Redesigning an antibody against a Snodgrassella HMA domain

The antibody Fv covers a patch of helices, loops and strand on an HMA domain-containing protein from Snodgrassella, a surface that mixes charged, small and hydrophobic side chains.

Target: MQMVQFKIDGMTCEGCARSVTSALQGSPGVETVAVNFATGLADVGFNESLTNIDTLKAAVEAAGFDVV

Starting design: VH: EVKLEESGGGLVQPGRSMKLSCVASGFTVSKNAANWVRQSPEKGLEWIAQIFGKDADYETYYSDSVKGRFTISRDDSKSSVYLQMKNLRSEDMGIYYCTWRLPYGYNWGQGTSVTVSS VL: DVVMTQTPLSLPVSLGDQASISCRSSQSHLDSDAESRFHWYLQKPGQSPKLLIHRASDLASGVPDRFSGSGSGTDFTLKISRVEAEDLGVYFCSQKYGYPLTFGGGTKLELK

Here is the predicted structure of the unmutated complex.
């Protein structure tokens, strides 16, 4: 399991944090997700044999947020 | 295969209303944000509106040029996003695209043409 | 709003030429990686725009490696090492630093 932290723009509400969490949890190979909407940080544990950082970024972006 | 199809464009008189639709297929839409972007000779590509998915309570954002006149909405049971346009002006004329970001990249529909003329 | 300025507006080429297209943003993104918010699109005649390069340098699926993108801060460049007929059309840059999303005015790549 690999760990990554994303800085996410546009996550200023409870629904926004829930949306980011849902996008990441729904991605194949994601094992853990912790999203803090106050800081804009998402901590993601994933199986690097099943997914990769760029795929996880794309899931967050598809939900409508920016990964910086 | 992902497909996006816009409809509802055409000729409309200034001050009147028009509703655009976009039907998406090939993916489950509820988690994804959708956008409308228009293209005109004078202004080029111009972002119009975004609507978030269900988990963000379908929150919406608008460009200043359309705020108060246009409403973006969606019906996930029909895999559709809409743009209700009220009080249309000549500057609203153009080709309107729905766009979605997906894991394979951004997808744009074919566009639907809106002509505003007396 | 962030204004994206593309140069040149028109780029006449012969097939096989190298081509270079520039895009400059009116504002620097303060605390964020500007590259992650910057994209290139190609619009062929009669078609909708299609994503060509995302996050300044990452080729979209199916885009040949004769395309490359680079840049940081406010200045971004798209290059084609050997222009082919299928590369002709209008190139747009874009950015998203919050709202609104904004696009460049386009660069038309056309035959001499």
């Amino acid at each position: 399991m690999q760990m990554v932290q994303f800085k996410i723009d546009g996550m200023t509400c409870e629904g926004c944090a829930r949306s980011v969490t849902s996008a990441l949890q729904g991605s194949p190979g994601v094992e853990t997700v912790a999203v803090n909407f106050a800081t804009g940080l998402a901590d993601v544990g994933f199986n690097e044999s099943l997914t990769n950082i760029d795929t996880l970024k794309a899931a967050v972006e598809a939900a409508g947020f920016d990964v910086v | 295969e992902v497909k996006l199809e816009e409809s509802g464009g055409g000729l409309v008189q200034p001050g009147r209303s028009m509703k655009l639709s976009c039907v998406a297929s090939g993916f489950t839409v509820s988690k994804n944000a959708a956008n409308w972007v228009r293209q005109s000779p004078e202004k080029g590509l111009e972002w119009i509106a975004q609507i978030f998915g269900k988990d963000a309570d379908y929150e919406t954002y608008y460009s200043d040029s359309v705020k108060g006149r246009f409403t973006i909405s969606r019906d996930d049971s029909k895999s559709s996003v809409y743009l209700q346009m009220k009080n249309l002006r000549s500057e609203d004329m153009g080709i309107y695209y729905c766009t979605w970001r997906l894991p394979y990249g951004y997808n744009w529909g074919q566009g639907t043409s809106v002509t505003v003329s007396s | 709003d962030v204004v994206m300025t593309q140069t040149p507006l028109s780029l006449p080429v012969s097939l096989g030429d190298q081509a270079s297209i520039s895009c400059r943003s009116s504002q620097s993104h303060l605390d964020s990686d500007a590259e992650s918010r910057f994209h290139w699109y190609l619009q062929k005649p009669g078609q909708s725009p299609k994503l060509l390069i995302h996050r300044a340098s990452d080729l979209a699926s199916g885009v040949p490696d004769r395309f490359s993108g680079s840049g940081s801060g406010t200045d971004f460049t798209l290059k084609i090492s050997r222009v082919e007929a299928e590369d002709l059309g209008v190139y747009f840059c874009s950015q998203k630093y919050g709202y609104p999303l904004t696009f460049g005015g386009g660069t038309k790549l056309e035959l001499k």

All structures and binding outcomes here are computer predictions, not measurements. Numbering is sequential along each chain, with antibody residues marked heavy or light. Each trial starts from the best design so far and is compared with it.

1. Q: Heavy Asn32 only grazes target Ala62 and Ala63. What does heavy N32L do?

A: Predicted affinity rises, and the change is kept. The leucine packs against target Ala62, while light Arg55 gains contact with target Lys57. A nonpolar side chain probably suits the alanine's methyl group better than an amide does.

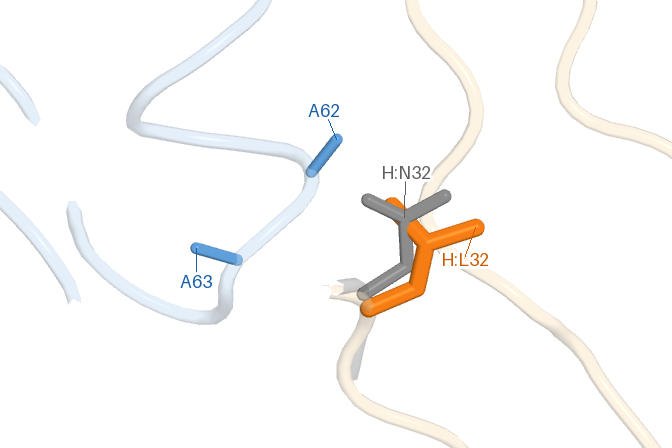
Heavy N32L, with the old side chain gray, the new one orange, and target Ala62 and Ala63 blue. Throughout, dashed lines are the polar contacts of just the one model drawn; the text counts only contacts that most of the models share.

2. Q: Heavy Phe52 rests on target Gly64 and Phe65, and light Asp31 has no lasting contact. How do heavy F52Y and light D31V fare?

A: The variant is predicted to bind far more weakly. The tyrosine adds contact with target Ala63 and a hydrogen bond to the Gly64 backbone, while the valine finds no partner. These contacts do not explain the loss.

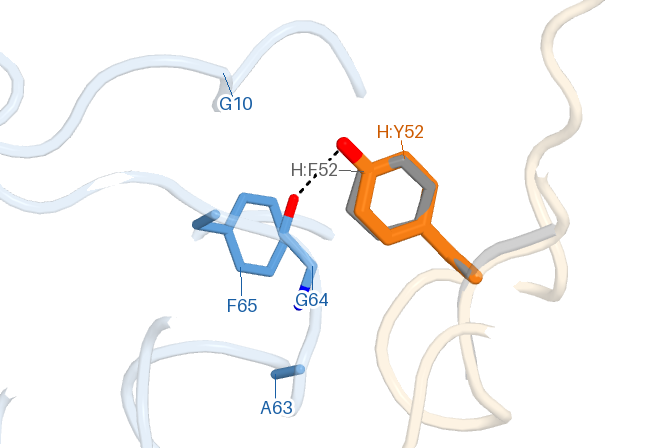
Heavy F52Y beside target Ala63, Gly64 and Phe65.

3. Q: Heavy Asp55 lies against target Arg18, Ser19 and Ser22, hydrogen-bonding to Ser22, and light Asp33 touches target Val68. What follows from heavy D55I with light D33N?

A: Predicted affinity falls. The isoleucine retains a backbone hydrogen bond to target Arg18 but loses Ser22. That loss may outweigh the asparagine's new bond to the target Val68 backbone, though neither change is isolated.

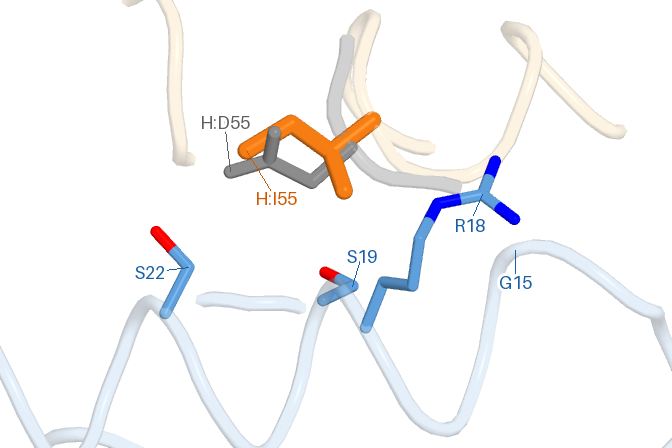
Heavy D55I beside target Arg18, Ser19 and Ser22.

4. Q: Heavy Arg101 contacts target Ala62, and light Arg55 forms a salt bridge with target Glu61, close to the positive Lys57. What about heavy R101Q with light R55Y?

A: This is a poorer predicted binder. The glutamine still contacts target Ala62, and the tyrosine hydrogen-bonds to Glu61. Giving up the salt bridge may cost more than relieving the repulsion gains.

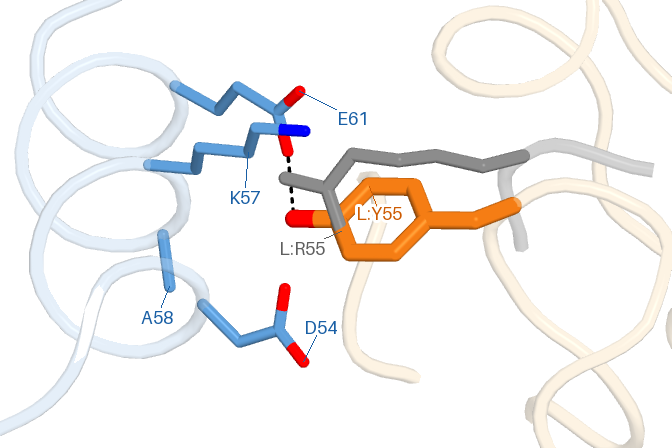
Light R55Y near target Asp54, Lys57 and Glu61.

5. Q: Heavy Asp55 bonds to target Ser22, and heavy Tyr104 leans on target Ala58. What do heavy D55L and Y104S do?

A: The design is predicted to bind more weakly. The leucine stays against target Arg18 and Ser19 but loses Ser22, and the short serine no longer reaches Ala58. Either loss could be responsible.

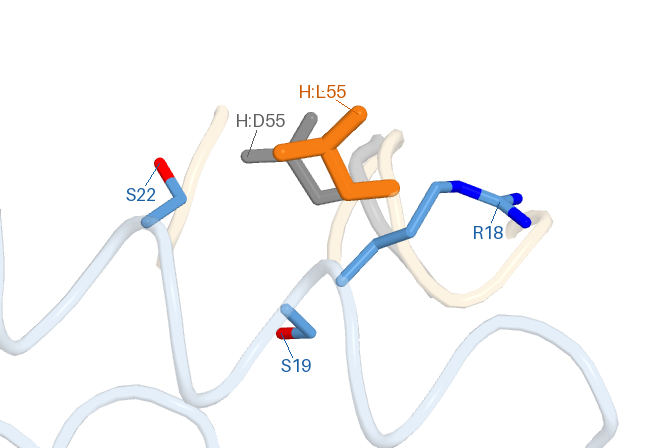
Heavy D55L with target Arg18, Ser19 and Ser22.

6. Q: Heavy Tyr106, unlike heavy Asp55 at target Ser22, has no consistent partner. How does heavy D55V with heavy Y106R compare?

A: Predicted affinity falls sharply. The valine loses target Ser22, the arginine stays unengaged, and heavy Tyr104 loses target Ala58. A hydrophobic residue again seems ill suited beside the serines, although the added charge may also matter.

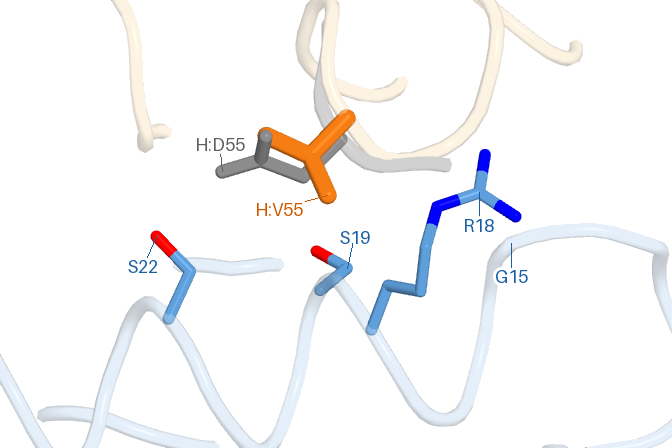
Heavy D55V near target Arg18, Ser19 and Ser22.

7. Q: What if heavy D55S alone replaces the aspartate that bonds to target Ser22?

A: The result is a poorer predicted binder. The serine holds target Arg18 and Ser19 but not Ser22. Polarity alone appears insufficient here, and the aspartate's reach, or its charge near target Arg18, probably helps.

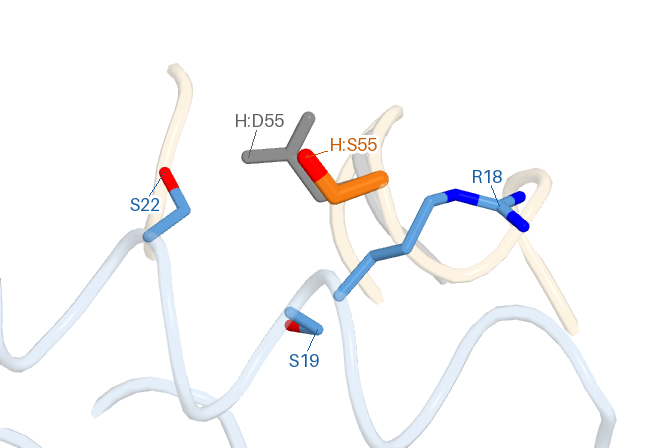
Heavy D55S beside target Arg18, Ser19 and Ser22.

8. Q: Light Asp33 touches target Val68, and light Arg37 pairs with target Asp9. What comes of light D33Y and R37L?

A: Predicted affinity is about level, so neither is kept. The tyrosine packs against target Lys7 and Val68, and the leucine against Asp66 and Val68. The added packing may offset the lost salt bridge.

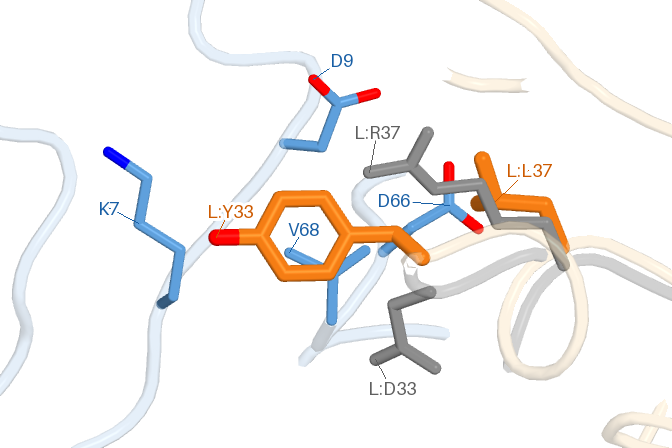
Light R37L and D33Y with target Lys7, Asp9, Asp66 and Val68.

9. Q: Heavy Phe52 covers target Gly64 and Phe65, and light Ser36 hydrogen-bonds to the target Val67 backbone. What happens with heavy F52L and light S36H?

A: The pair is predicted to bind more tightly and is carried forward. The leucine retains target Phe65, while the histidine only brushes Lys57, Glu61 and Val67. The smaller leucine might fit more comfortably, but the contacts do not account for the gain or credit either change.

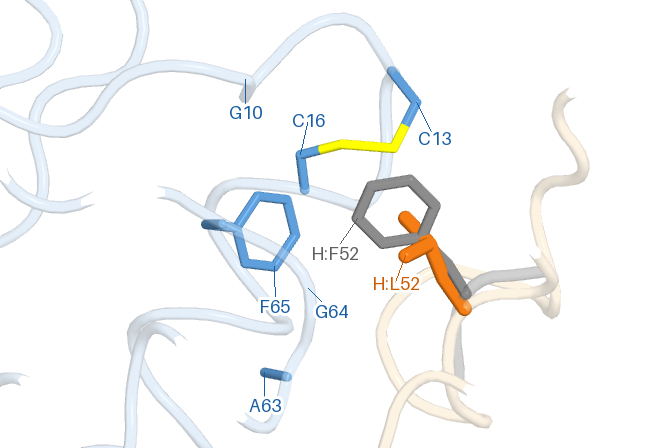
Heavy F52L among target Cys13, Cys16, Gly64 and Phe65.

10. Q: Heavy Leu32 sits on target Ala62, and heavy Tyr104 touches target Ala58 and now hydrogen-bonds to Thr55. How do heavy L32W and Y104L fare?

A: Predicted binding is much the same, and the best design so far stands. The tryptophan spans target Ala23, Ala62 and Ala63, and heavy Pro103 meets target Ala59. However, the new leucine disengages, and some contacts with target Ser22 and Cys13 disappear. Gains and losses plausibly cancel.

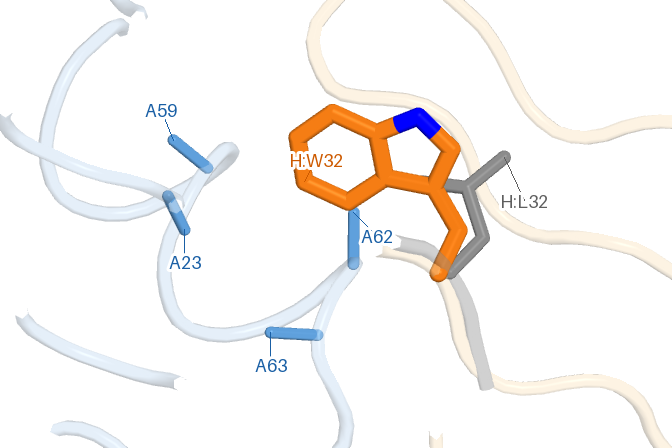
Heavy L32W with target Ala23, Ala59, Ala62 and Ala63.

11. Q: Heavy Gly53 and light Pro100 lack stable contacts, while heavy Asp55 bonds to target Ser22. What do heavy G53L, heavy D55S and light P100T do together?

A: Predicted affinity rises, and all three are kept. The leucine packs against target Ala63, and the serine hydrogen-bonds to Ser19. The threonine has no partner, but the nearby light Gly98 backbone now bonds to target Asp9. Heavy Lys31 loses its bonds to target Ser22, and heavy Leu32 its packing against target Ala62. Since D55S alone is unfavorable, its companions probably supply the gain or alter its setting.

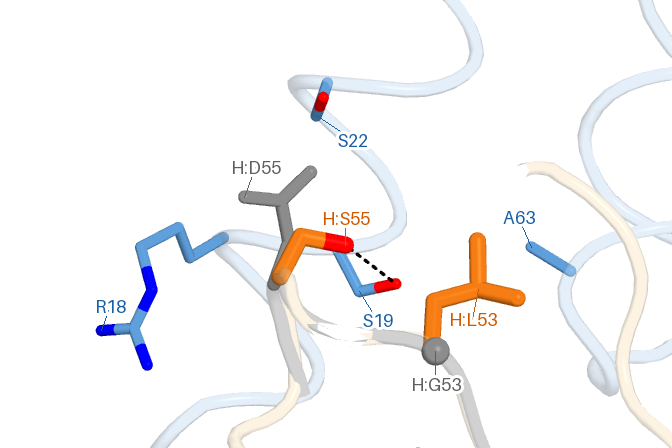
Heavy D55S and G53L with target Arg18, Ser19, Ser22 and Ala63.

12. Q: Light Arg37 and Lys96 form salt bridges with target Asp9 and Asp66 respectively, and light Tyr99 skims target Thr12. What about light R37D, K96T and Y99F?

A: This is a far poorer predicted binder, with no reliable placement on the target. Removing both positive charges and putting an acid near target Asp9 is a likely cause.

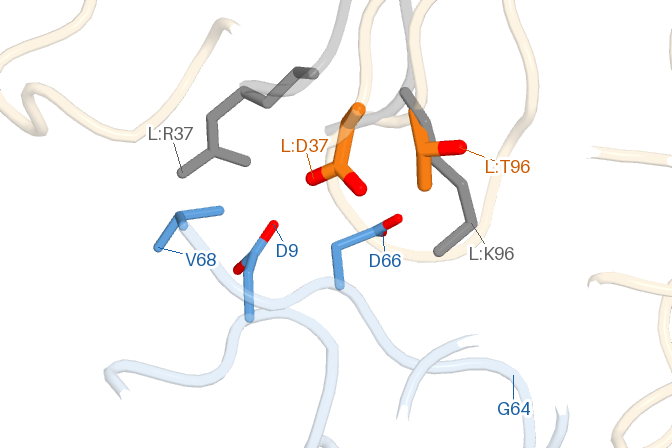
Light R37D and K96T laid onto the earlier design's pose, near target Asp9 and Asp66.

13. Q: Light Tyr97 makes only glancing contact with target Asp9. What does light Y97V do?

A: Predicted affinity hardly moves, and the change is not adopted. The valine's contact is just as marginal, suggesting that the ring contributes little.

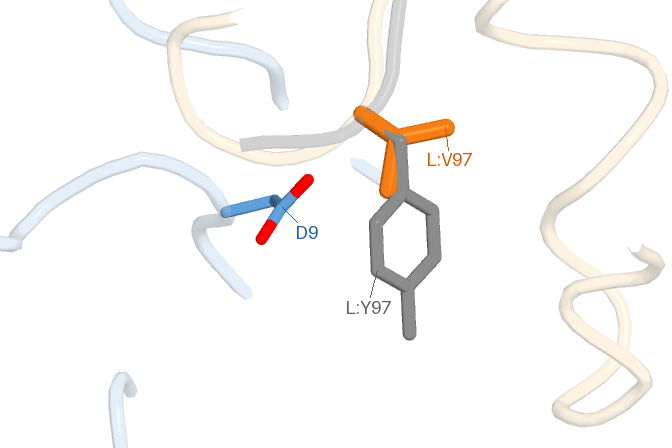
Light Y97V beside target Asp9.

14. Q: Heavy Ala33 bonds backbone to backbone with target Ala62. Heavy Arg101 lies across target Glu61 and Ala62 and pairs with Asp66, while light Tyr99 skims target Thr12. What follows from heavy A33P, heavy R101N and light Y99L?

A: Predicted affinity falls steeply, and no dependable pose emerges. Proline lacks a backbone NH to donate a hydrogen bond, and asparagine cannot form a salt bridge, so either may contribute.

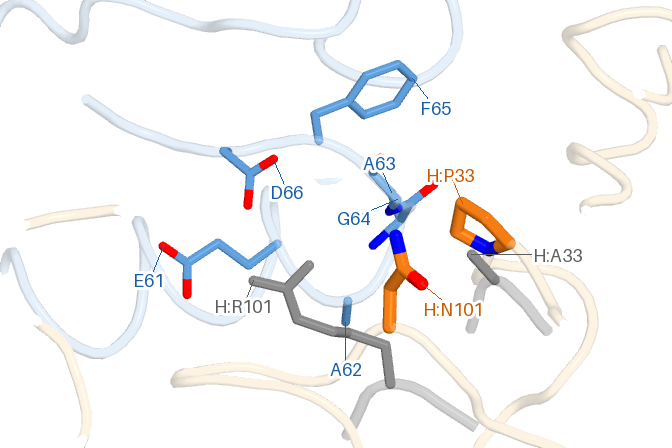
Heavy R101N and A33P laid onto the earlier design's pose, near target Glu61, Ala62 and Asp66.

15. Q: Heavy Leu102 has no regular contact, and heavy Pro103 just reaches target Ala58. How do heavy L102M and P103G compare?

A: Predicted binding is essentially unchanged, so neither is kept. Both positions remain peripheral, which may explain their tolerance. Elsewhere, light His36 bonds to the target Val68 backbone and light Lys96 packs against target Asp66, without evident benefit.

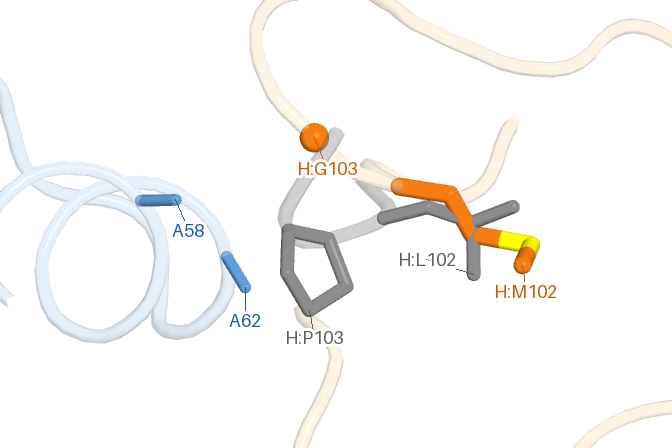
Heavy P103G and L102M near target Ala58 and Ala62.

16. Q: Heavy Lys31 lightly touches target Gly26, Ala62 and Ala63. What comes of heavy K31F?

A: The variant is predicted to bind much more weakly. The ring only grazes target Ser22, Ala62 and Ala63. Heavy Ala56 gains contacts with target Gly15 and Ser19, while light Gly98 loses its bond to target Asp9. The antibody may shift, though these contacts hardly explain so large a drop.

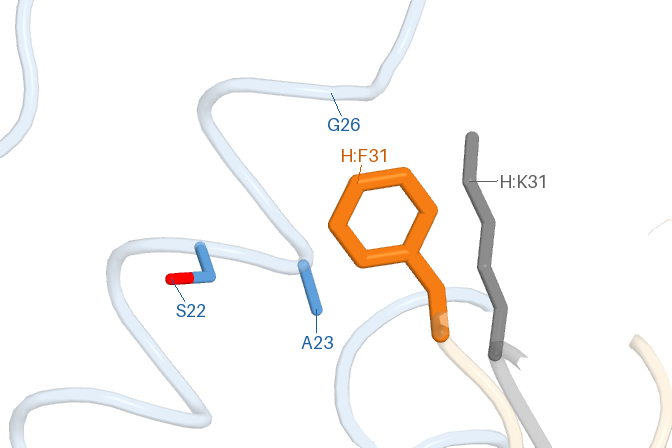
Heavy K31F near target Ser22, Ala23 and Gly26.

17. Q: Heavy Gln50 brushes target Gly64, heavy Leu53 rests on target Ala63, and light Arg37 engages target Asp9 and Val68. What happens with heavy Q50S, heavy L53I and light R37D?

A: The design is a much poorer predicted binder and cannot be placed with confidence. As in trial 12, repulsion between light Asp37 and target Asp9 is plausible, but R37D is never tested alone.

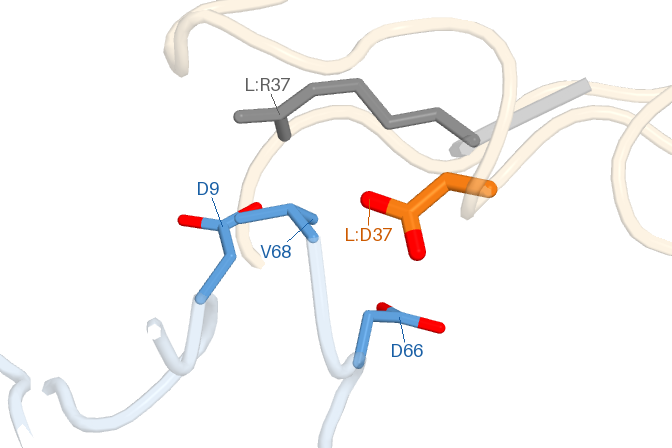
Light R37D laid onto the earlier design's pose, near target Asp9, Asp66 and Val68.

The best design overall comes from trial 11 and is predicted to bind far more tightly than the start, with a confidently modelled interface. It carries heavy N32L, F52L, G53L and D55S, plus light S36H and P100T.

Final design: VH: EVKLEESGGGLVQPGRSMKLSCVASGFTVSKLAANWVRQSPEKGLEWIAQILLKSADYETYYSDSVKGRFTISRDDSKSSVYLQMKNLRSEDMGIYYCTWRLPYGYNWGQGTSVTVSS VL: DVVMTQTPLSLPVSLGDQASISCRSSQSHLDSDAEHRFHWYLQKPGQSPKLLIHRASDLASGVPDRFSGSGSGTDFTLKISRVEAEDLGVYFCSQKYGYTLTFGGGTKLELK

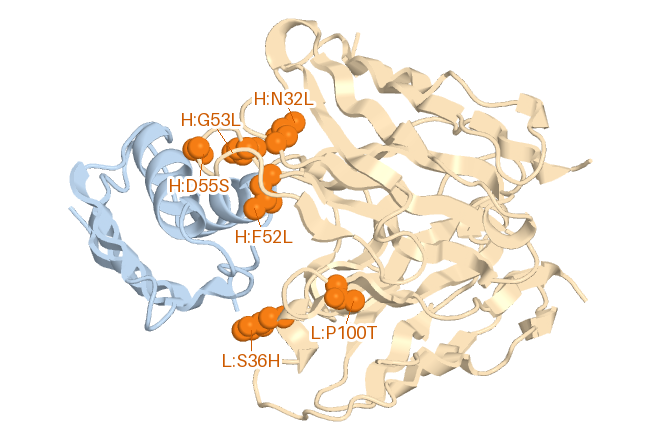
The final complex, with the target pale blue, the binder pale orange and side chains that differ from the start as orange spheres.

For this target, the predictions favor positive side chains facing its acids: light Arg37 at target Asp9, light Arg55 at target Glu61, and light Lys96 and heavy Arg101 at target Asp66. They also favor moderate hydrophobic packing, with heavy Leu52 on target Phe65 and heavy Leu53 on target Ala63, though both arrive with other changes. Only leucine at heavy 32 is shown to help alone.

Along the target's Arg18 to Ser22 helix, the predictions favor polar partners: heavy Asp57 for a salt bridge, and a side chain at heavy 55 that actually hydrogen-bonds to a target serine. Backbone bonds from heavy Ala33 and light Gly98 also support the interface.

They argue against phenylalanine at heavy 31 and, less certainly because the changes come in groups, against an acid at light 37, proline at heavy 33, tyrosine at heavy 52, hydrophobic residues at heavy 55, and removing salt bridges without compensating packing.